Designing a minibinder against a DUF4873 protein

The target is a DUF4873 domain-containing protein from Actinocorallia, and the sequence shown may be just one domain of it.

Target sequence: MKSEAVGPSESDPGSSASMSASIEGKRTVYATIKFVKKVDVFAAGPGNSPVYWRGQFGKGDEREVLWPDVDVTIGDSAAVQVKVDGKAIELPSGKITISFVKGSAKARSVES

Starting binder, a helical chain of 78 residues: SEREREYRRISRFLRRIRRLIRRGKASKEEIKRLFERMYDSLKSERAKENVKHFLIFYEQDDPEFYEALDNVPEEEEQ

Predicted structure:
Amino acid sequence: MKSEAVGPSESDPGSSASMSASIEGKRTVYATIKFVKKVDVFAAGPGNSPVYWRGQFGKGDEREVLWPDVDVTIGDSAAVQVKVDGKAIELPSGKITISFVKGSAKARSVES
Amino acid sequence: SEREREYRRISRFLRRIRRLIRRGKASKEEIKRLFERMYDSLKSERAKENVKHFLIFYEQDDPEFYEALDNVPEEEEQ
Repeated sequence: MKSEAVGPSESDPGSSASMSASIEGKRTVYATIKFVKKVDVFAAGPGNSPVYWRGQFGKGDEREVLWPDVDVTIGDSAAVQVKVDGKAIELPSGKITISFVKGSAKARSVES
Repeated sequence: SEREREYRRISRFLRRIRRLIRRGKASKEEIKRLFERMYDSLKSERAKENVKHFLIFYEQDDPEFYEALDNVPEEEEQ
């Protein structure tokens, strides 16, 4: 009886099936960050939530930006090389925050 | 802002998901339904897309899901 719309566990009142069908998407990498020396890093969504990574990264580390709205604070921009769409981006010197919004990135200095 | 409030809701939601996974109390299907309800409750398109990416990683057993889940604070930061 309960085809797609009936039965105890096949009932999806919230259009869950529609989201599930669209989730067959690929893993999207919006940007890459390569670390060339030790530096403190904090990555989170706007307003510092959720937190994706925090800690000290160093030479040989890489991180991929996998969410569409991420702010990455890097203690010293000289410690990283950042690519968006395979192209390196220019960074201000010193401590910076990079706001990644899907395929775009805007870097700013953190100090006044 | 409204988007920042929704991102804080996502963070609290992920803390709940982490607890459920660590306790072994919820099936994969139950967790998927919780993600779908969270997705539907959000208004901002970027917040919805954020939750969608988390569910994609969860369903694919992507290590990035578990790394991000482990970084969620136990309490909200001030």

The target's site includes an aromatic and proline-rich patch (Tyr30, Pro50, Tyr52, Trp67, Pro68), a loop around Pro46, the nonpolar Met19 and Ile23, and charged residues such as Asp69 and Lys102. All structures here are modeled, so every effect on binding is a prediction and not a measurement. Each variant is compared with the template, the best design up to that point. Replacements are always in the binder.

Glu49, on binder helix 3, hydrogen-bonds to target Tyr30, rests on Pro68 and forms a salt bridge with Lys102. Would Glu49→Gln hurt the binder's grip on the target?

Prediction: Yes, it would weaken binding, and the template stays. The variant cannot be placed reliably, so its contacts are uncertain. Glutamine is similar in size but neutral, which suggests that the charge facing Lys102 matters.

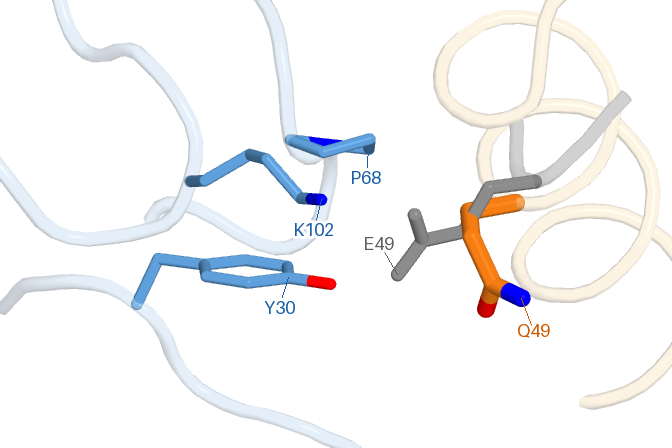
Glu49→Gln near target Tyr30, Pro68 and Lys102, with the old side chain gray, the new one orange and target residues blue. Throughout, dashed lines are the polar contacts of just the one model drawn; the text counts only contacts that most of the models share.

Arg46, on binder helix 3, lies against target Val101 and forms a salt bridge with Asp69. Is Arg46→Phe tolerated without loss of affinity?

Prediction: Yes, and modeled affinity even improves, so Phe46 enters the template. The ring touches target Pro68, Asp69, Val101 and Lys102, while binder Glu49 loses its hydrogen bond to Tyr30. In this template, broader packing may outweigh the lost polar interactions.

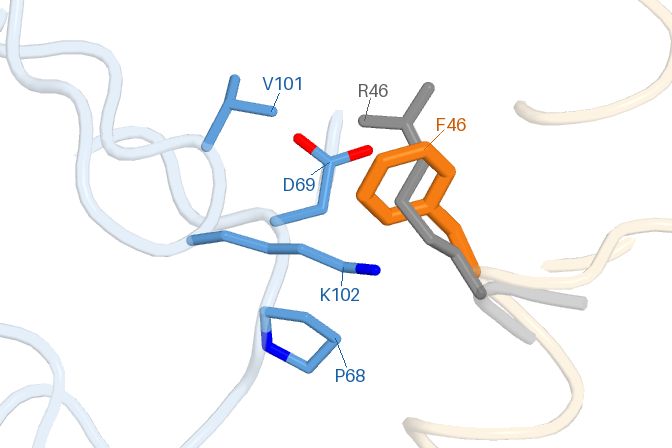
Arg46→Phe beside target Pro68, Asp69, Val101 and Lys102.

Ser11, on binder helix 1, sits against target Pro50. Would Ser11→Val help or hurt the interaction?

Prediction: Hurt, and badly, so Ser11 stays. No dependable pose emerges. Although proline often welcomes a nonpolar neighbor, branched valine may be too bulky for this spot.

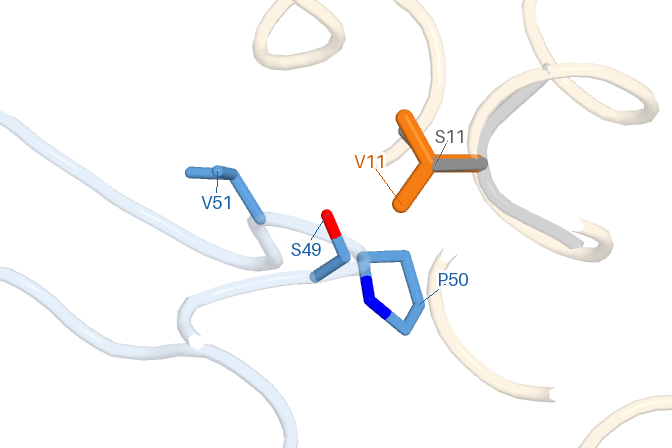
Ser11→Val near target Ser49, Pro50 and Val51.

Asn50, on binder helix 3, hydrogen-bonds to target Tyr52. If the binder carried Asn50→Thr, would its binding get stronger?

Prediction: Yes, it should, and Thr50 is carried forward. Threonine only grazes target Tyr52, Trp67 and Pro68. Binder His53 gains contact with Trp67, while binder Ala68 leaves that residue and Tyr7 leaves Pro50. These shifts do not clearly explain the gain, though a compact, less polar side chain may suit the surrounding rings.

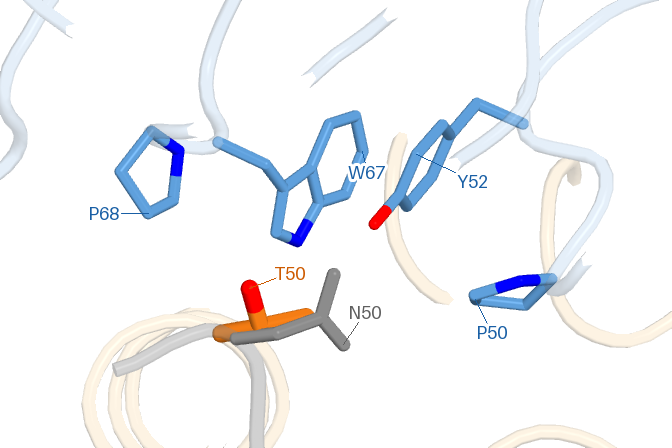
Asn50→Thr among target Pro50, Tyr52, Trp67 and Pro68.

Leu55, on binder helix 3, has no consistent target contact in the current template. Would Leu55→Ile loosen the binder's grip?

Prediction: No, binding should hold steady, and the template keeps Leu55. Isoleucine reaches target Ile23. Binder Tyr7 picks up target Pro50 and His53 picks up Pro68, but Phe54 slips off Pro50. These changes may simply offset each other.

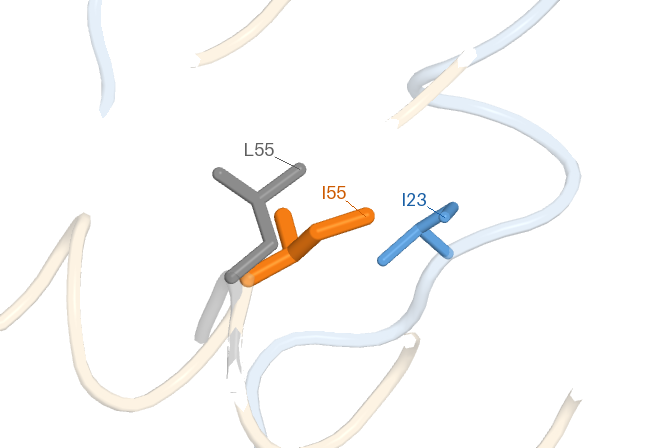
Leu55→Ile beside target Ile23.

His53, on binder helix 3, hydrogen-bonds to target Tyr30 and leans on Trp67. Is His53→Tyr tolerated without loss of affinity?

Prediction: Yes, and computed affinity rises, so Tyr53 joins the template. Tyrosine preserves the hydrogen bond and nestles against target Ile23, Tyr30, Trp67 and Pro68, while binder Tyr7 regains Pro50. The larger ring probably fills this nonpolar patch better while still offering a polar group.

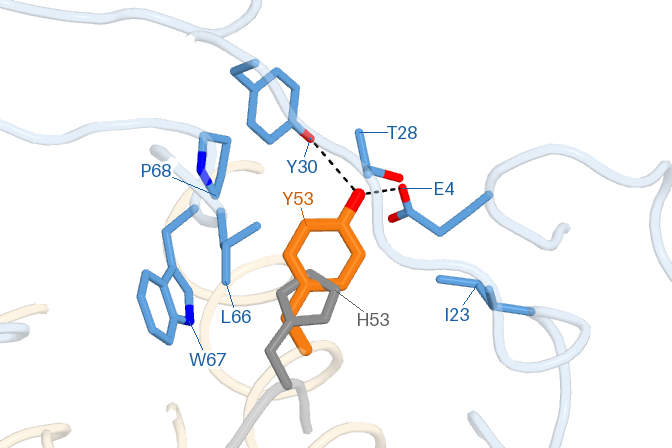
His53→Tyr among target Ile23, Tyr30, Trp67 and Pro68.

Phe57, on binder helix 3, rests on target Leu66 and Trp67. Would Phe57→Val help or hurt the interaction?

Prediction: Hurt, by a wide margin, and Phe57 is retained. The modeled placement becomes unreliable. Valine is also hydrophobic, so the likely problem is reach and shape: it is too short to cover what the ring covers.

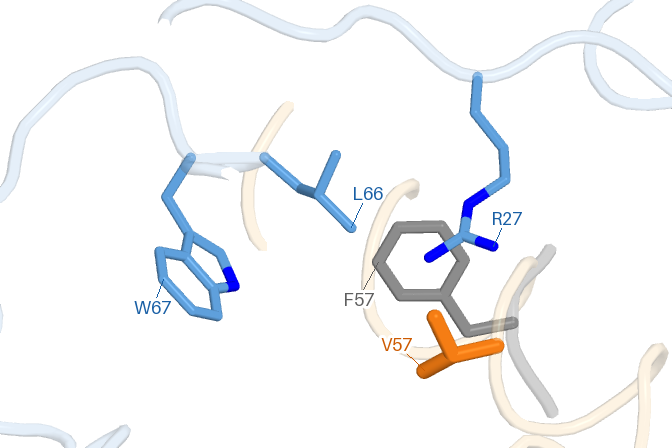
Phe57→Val near target Arg27, Leu66 and Trp67.

Phe54, on binder helix 3, fits against target Pro50, Tyr52 and Trp67. If the binder carried Phe54→Arg, would its binding get stronger?

Prediction: No, it is expected to weaken sharply instead, so Phe54 stays. The variant has no convincing pose. Arginine can stack on aromatic rings, but burying its charge here without an acidic partner is probably costly.

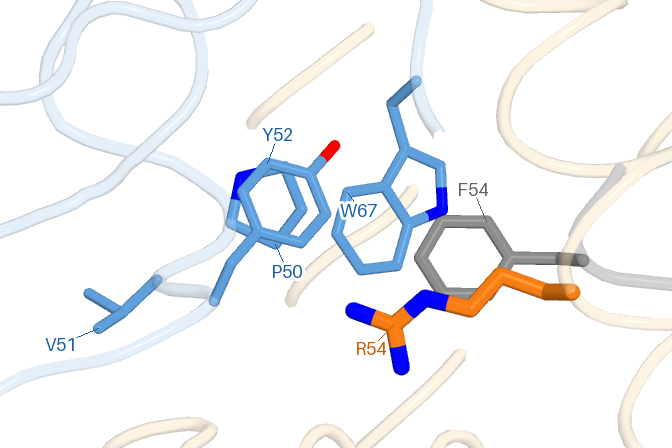
Phe54→Arg among target Pro50, Val51, Tyr52 and Trp67.

Arg3, on binder helix 1, touches target Pro46 and forms a salt bridge with Asp69, while Ile56, on helix 3, touches target Ile23. Would Arg3→Leu together with Ile56→Leu hurt the binder's grip?

Prediction: No, the pair should improve it, and both enter the template. Leu3 keeps Pro46 without the salt bridge, and Leu56 keeps Ile23. Binder Glu49 gains contact with target Pro68, and Glu64 gains hydrogen bonds to target Trp53 and Trp67. Binder Tyr7 loses its Pro50 contact and its hydrogen bond to Asp69. The binder may be seated better overall, but neither replacement can be credited alone.

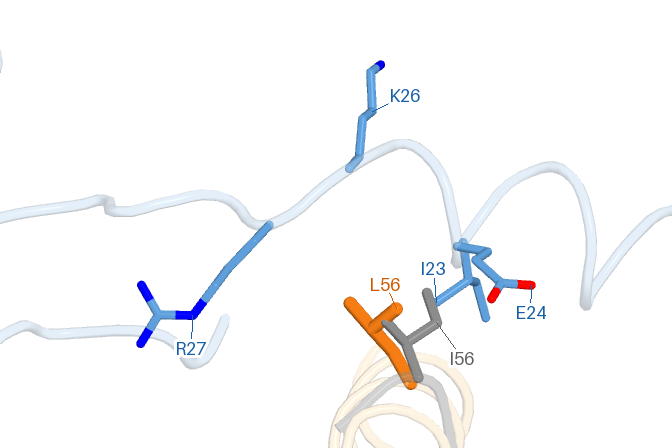
Ile56→Leu near target Ile23, Glu24, Lys26 and Arg27.

Leu14, on binder helix 1, lies against target Pro50. Is Leu14→His tolerated without loss of affinity?

Prediction: No, much of the modeled affinity is lost, and Leu14 remains. With no trustworthy pose, the cause is an inference: a flat, polar imidazole probably fits the proline's hydrocarbon ring less well than leucine does.

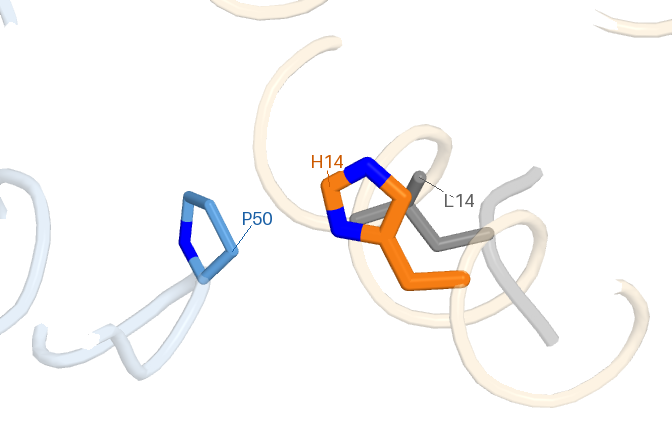
Leu14→His beside target Pro50.

Glu4, on binder helix 1, touches target Pro46 and Gly47. Would Glu4→Phe help or hurt the interaction?

Prediction: Hurt, severely, so the template is unchanged. The variant cannot be docked with any certainty. A large, rigid ring may find too little room against this loop.

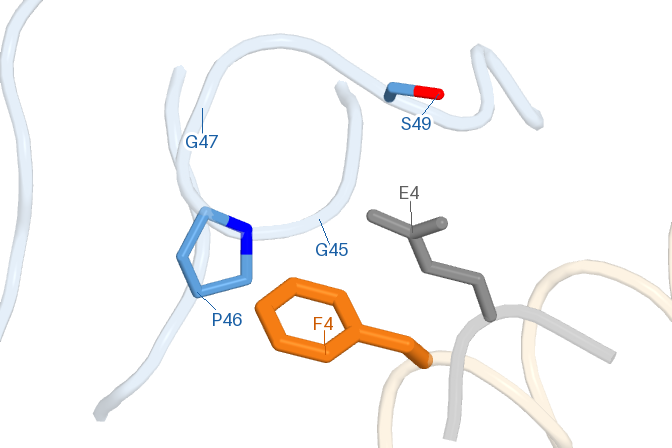
Glu4→Phe near target Gly45, Pro46, Gly47 and Ser49.

On binder helix 3, Phe46 contacts target Pro68, Asp69, Val101 and Lys102, while Lys48 makes no lasting target contact. If the binder carried Phe46→Arg and Lys48→Arg, would its binding get stronger?

Prediction: Yes, it should strengthen, and both are carried forward. Arg46 restores its salt bridge with Asp69, and Arg48 has no regular partner on the target. Binder Tyr7 gains target Gly45, while Thr50 loses Trp67. Arginine may be more useful at position 46 now that binder Arg3 no longer pairs with Asp69, but its share cannot be separated from that of Arg48.

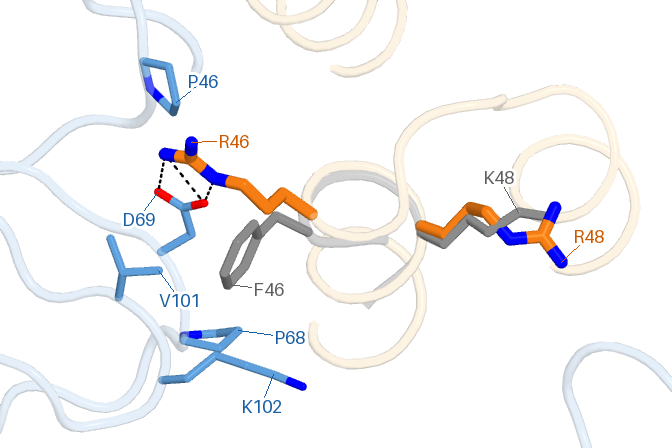
Phe46→Arg and Lys48→Arg, with target Pro46, Pro68, Asp69, Val101 and Lys102.

Leu56, on binder helix 3, rests against target Ile23. Would Leu56→Asp hurt the binder's grip?

Prediction: No, binding should stay roughly level, and the template keeps Leu56. Aspartate makes no persistent target contact. Binder Phe57 loses target Leu66 and Glu64 loses its hydrogen bond to Trp53, while Tyr7 regains one to Asp69. Position 56 probably lies at the rim, where a charge can face water.

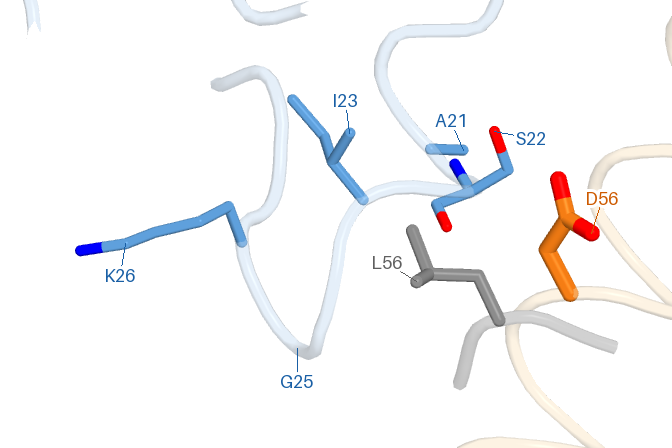
Leu56→Asp near target Ser22, Ile23 and Lys26.

Glu4, on binder helix 1, still lies against target Pro46 and Gly47. Is Glu4→Ile tolerated without loss of affinity?

Prediction: Yes, with computed affinity about unchanged, so Glu4 stays. Isoleucine touches only Gly47, and binder Glu36 picks up target Ser16. Since isoleucine is accepted and phenylalanine is not, size or shape seems to matter more here than charge.

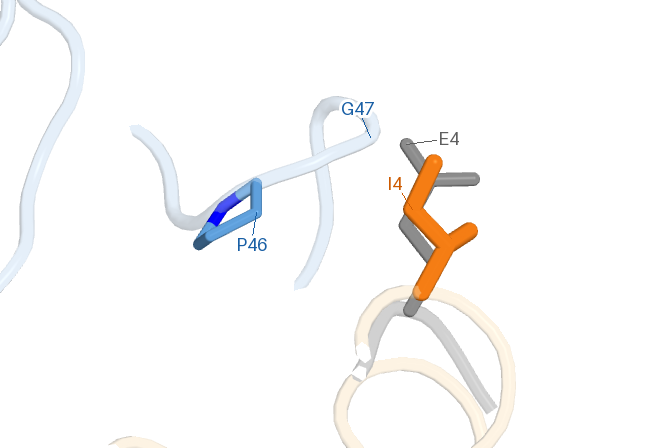
Glu4→Ile beside target Pro46 and Gly47.

Asn71, on binder helix 4, touches target Val51 and hydrogen-bonds to the backbone of Tyr52. Would Asn71→Val help or hurt the interaction?

Prediction: Hurt, and heavily, so Asn71 is kept. No reliable pose is found. Valine's side chain cannot hydrogen-bond, which probably leaves a backbone group on the target's strand without its partner.

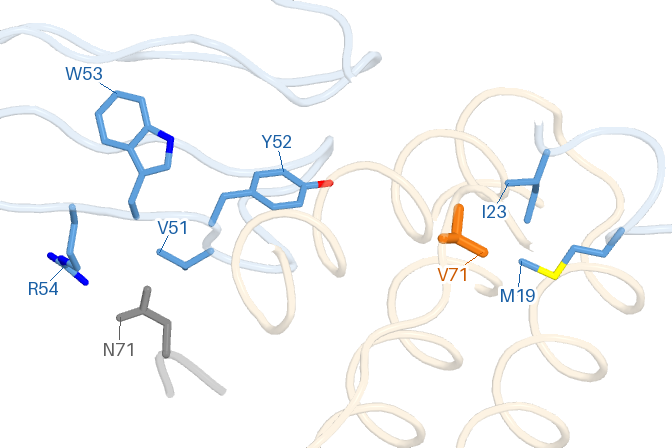
Asn71→Val near target Val51, Tyr52, Trp53 and Arg54.

Glu36, on binder helix 2, only brushes target Met19. If the binder carried Glu36→Ile, would its binding get stronger?

Prediction: No, it should stay about the same, and Glu36 remains. Isoleucine finds no stable target contact. Binder Tyr7 gains a hydrogen bond to target Asp69, while Glu49 loses its Lys102 salt bridge and Glu64 its hydrogen bond to Trp53. Position 36 appears too peripheral to matter much.

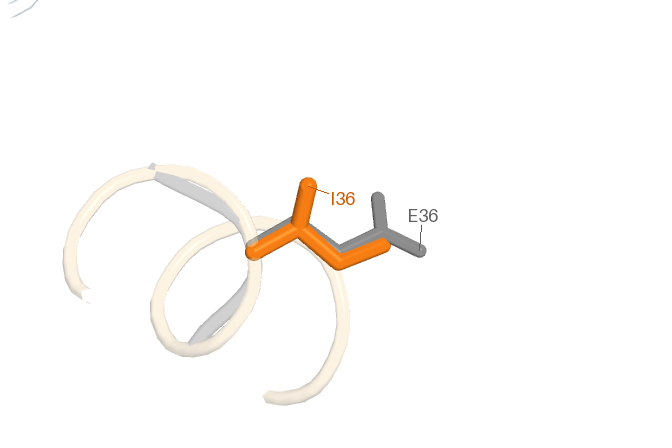
Glu36→Ile, with no target residue close enough to be drawn.

The best design overall is the template that emerges from Phe46→Arg with Lys48→Arg. It differs from the start by Arg3→Leu, Lys48→Arg, Asn50→Thr, His53→Tyr and Ile56→Leu. It is predicted to bind far better than the starting binder, and its interface is modeled with confidence.

Final binder: SELEREYRRISRFLRRIRRLIRRGKASKEEIKRLFERMYDSLKSERARETVKYFLLFYEQDDPEFYEALDNVPEEEEQ

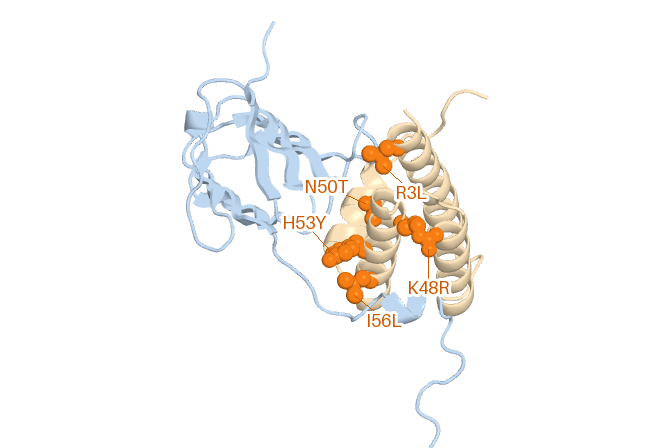
The final complex, with the target pale blue, the binder pale orange and side chains that differ from the start as orange spheres.

The predictions favor an aromatic core on binder helix 3, gathered around target Trp67. Phe54 also covers Pro50 and Tyr52, Phe57 reaches Leu66, and Tyr53 combines packing with a hydrogen bond to Tyr30. Nearby, binder position 50 does better with threonine than with asparagine. On helix 1, target Pro50 is best met by a small residue at position 11 and an aliphatic one at 14.

Around this core, the models favor well-placed polar groups: binder Asn71 for the backbone of target Tyr52, and an acid at position 49 for Lys102, although the Glu36→Ile variant loses that salt bridge at no evident cost. Position 46 can use either a ring or an arginine near target Asp69, apparently depending on the rest of the binder. Positions 36, 55 and 56 accept the replacements tried.

The changes to avoid, by these predictions, are extra bulk at binder position 11, a large ring at 4, a polar ring at 14, a neutral amide at 49, a positive charge at 54, a short side chain at 57 and loss of the hydrogen-bonding group at 71.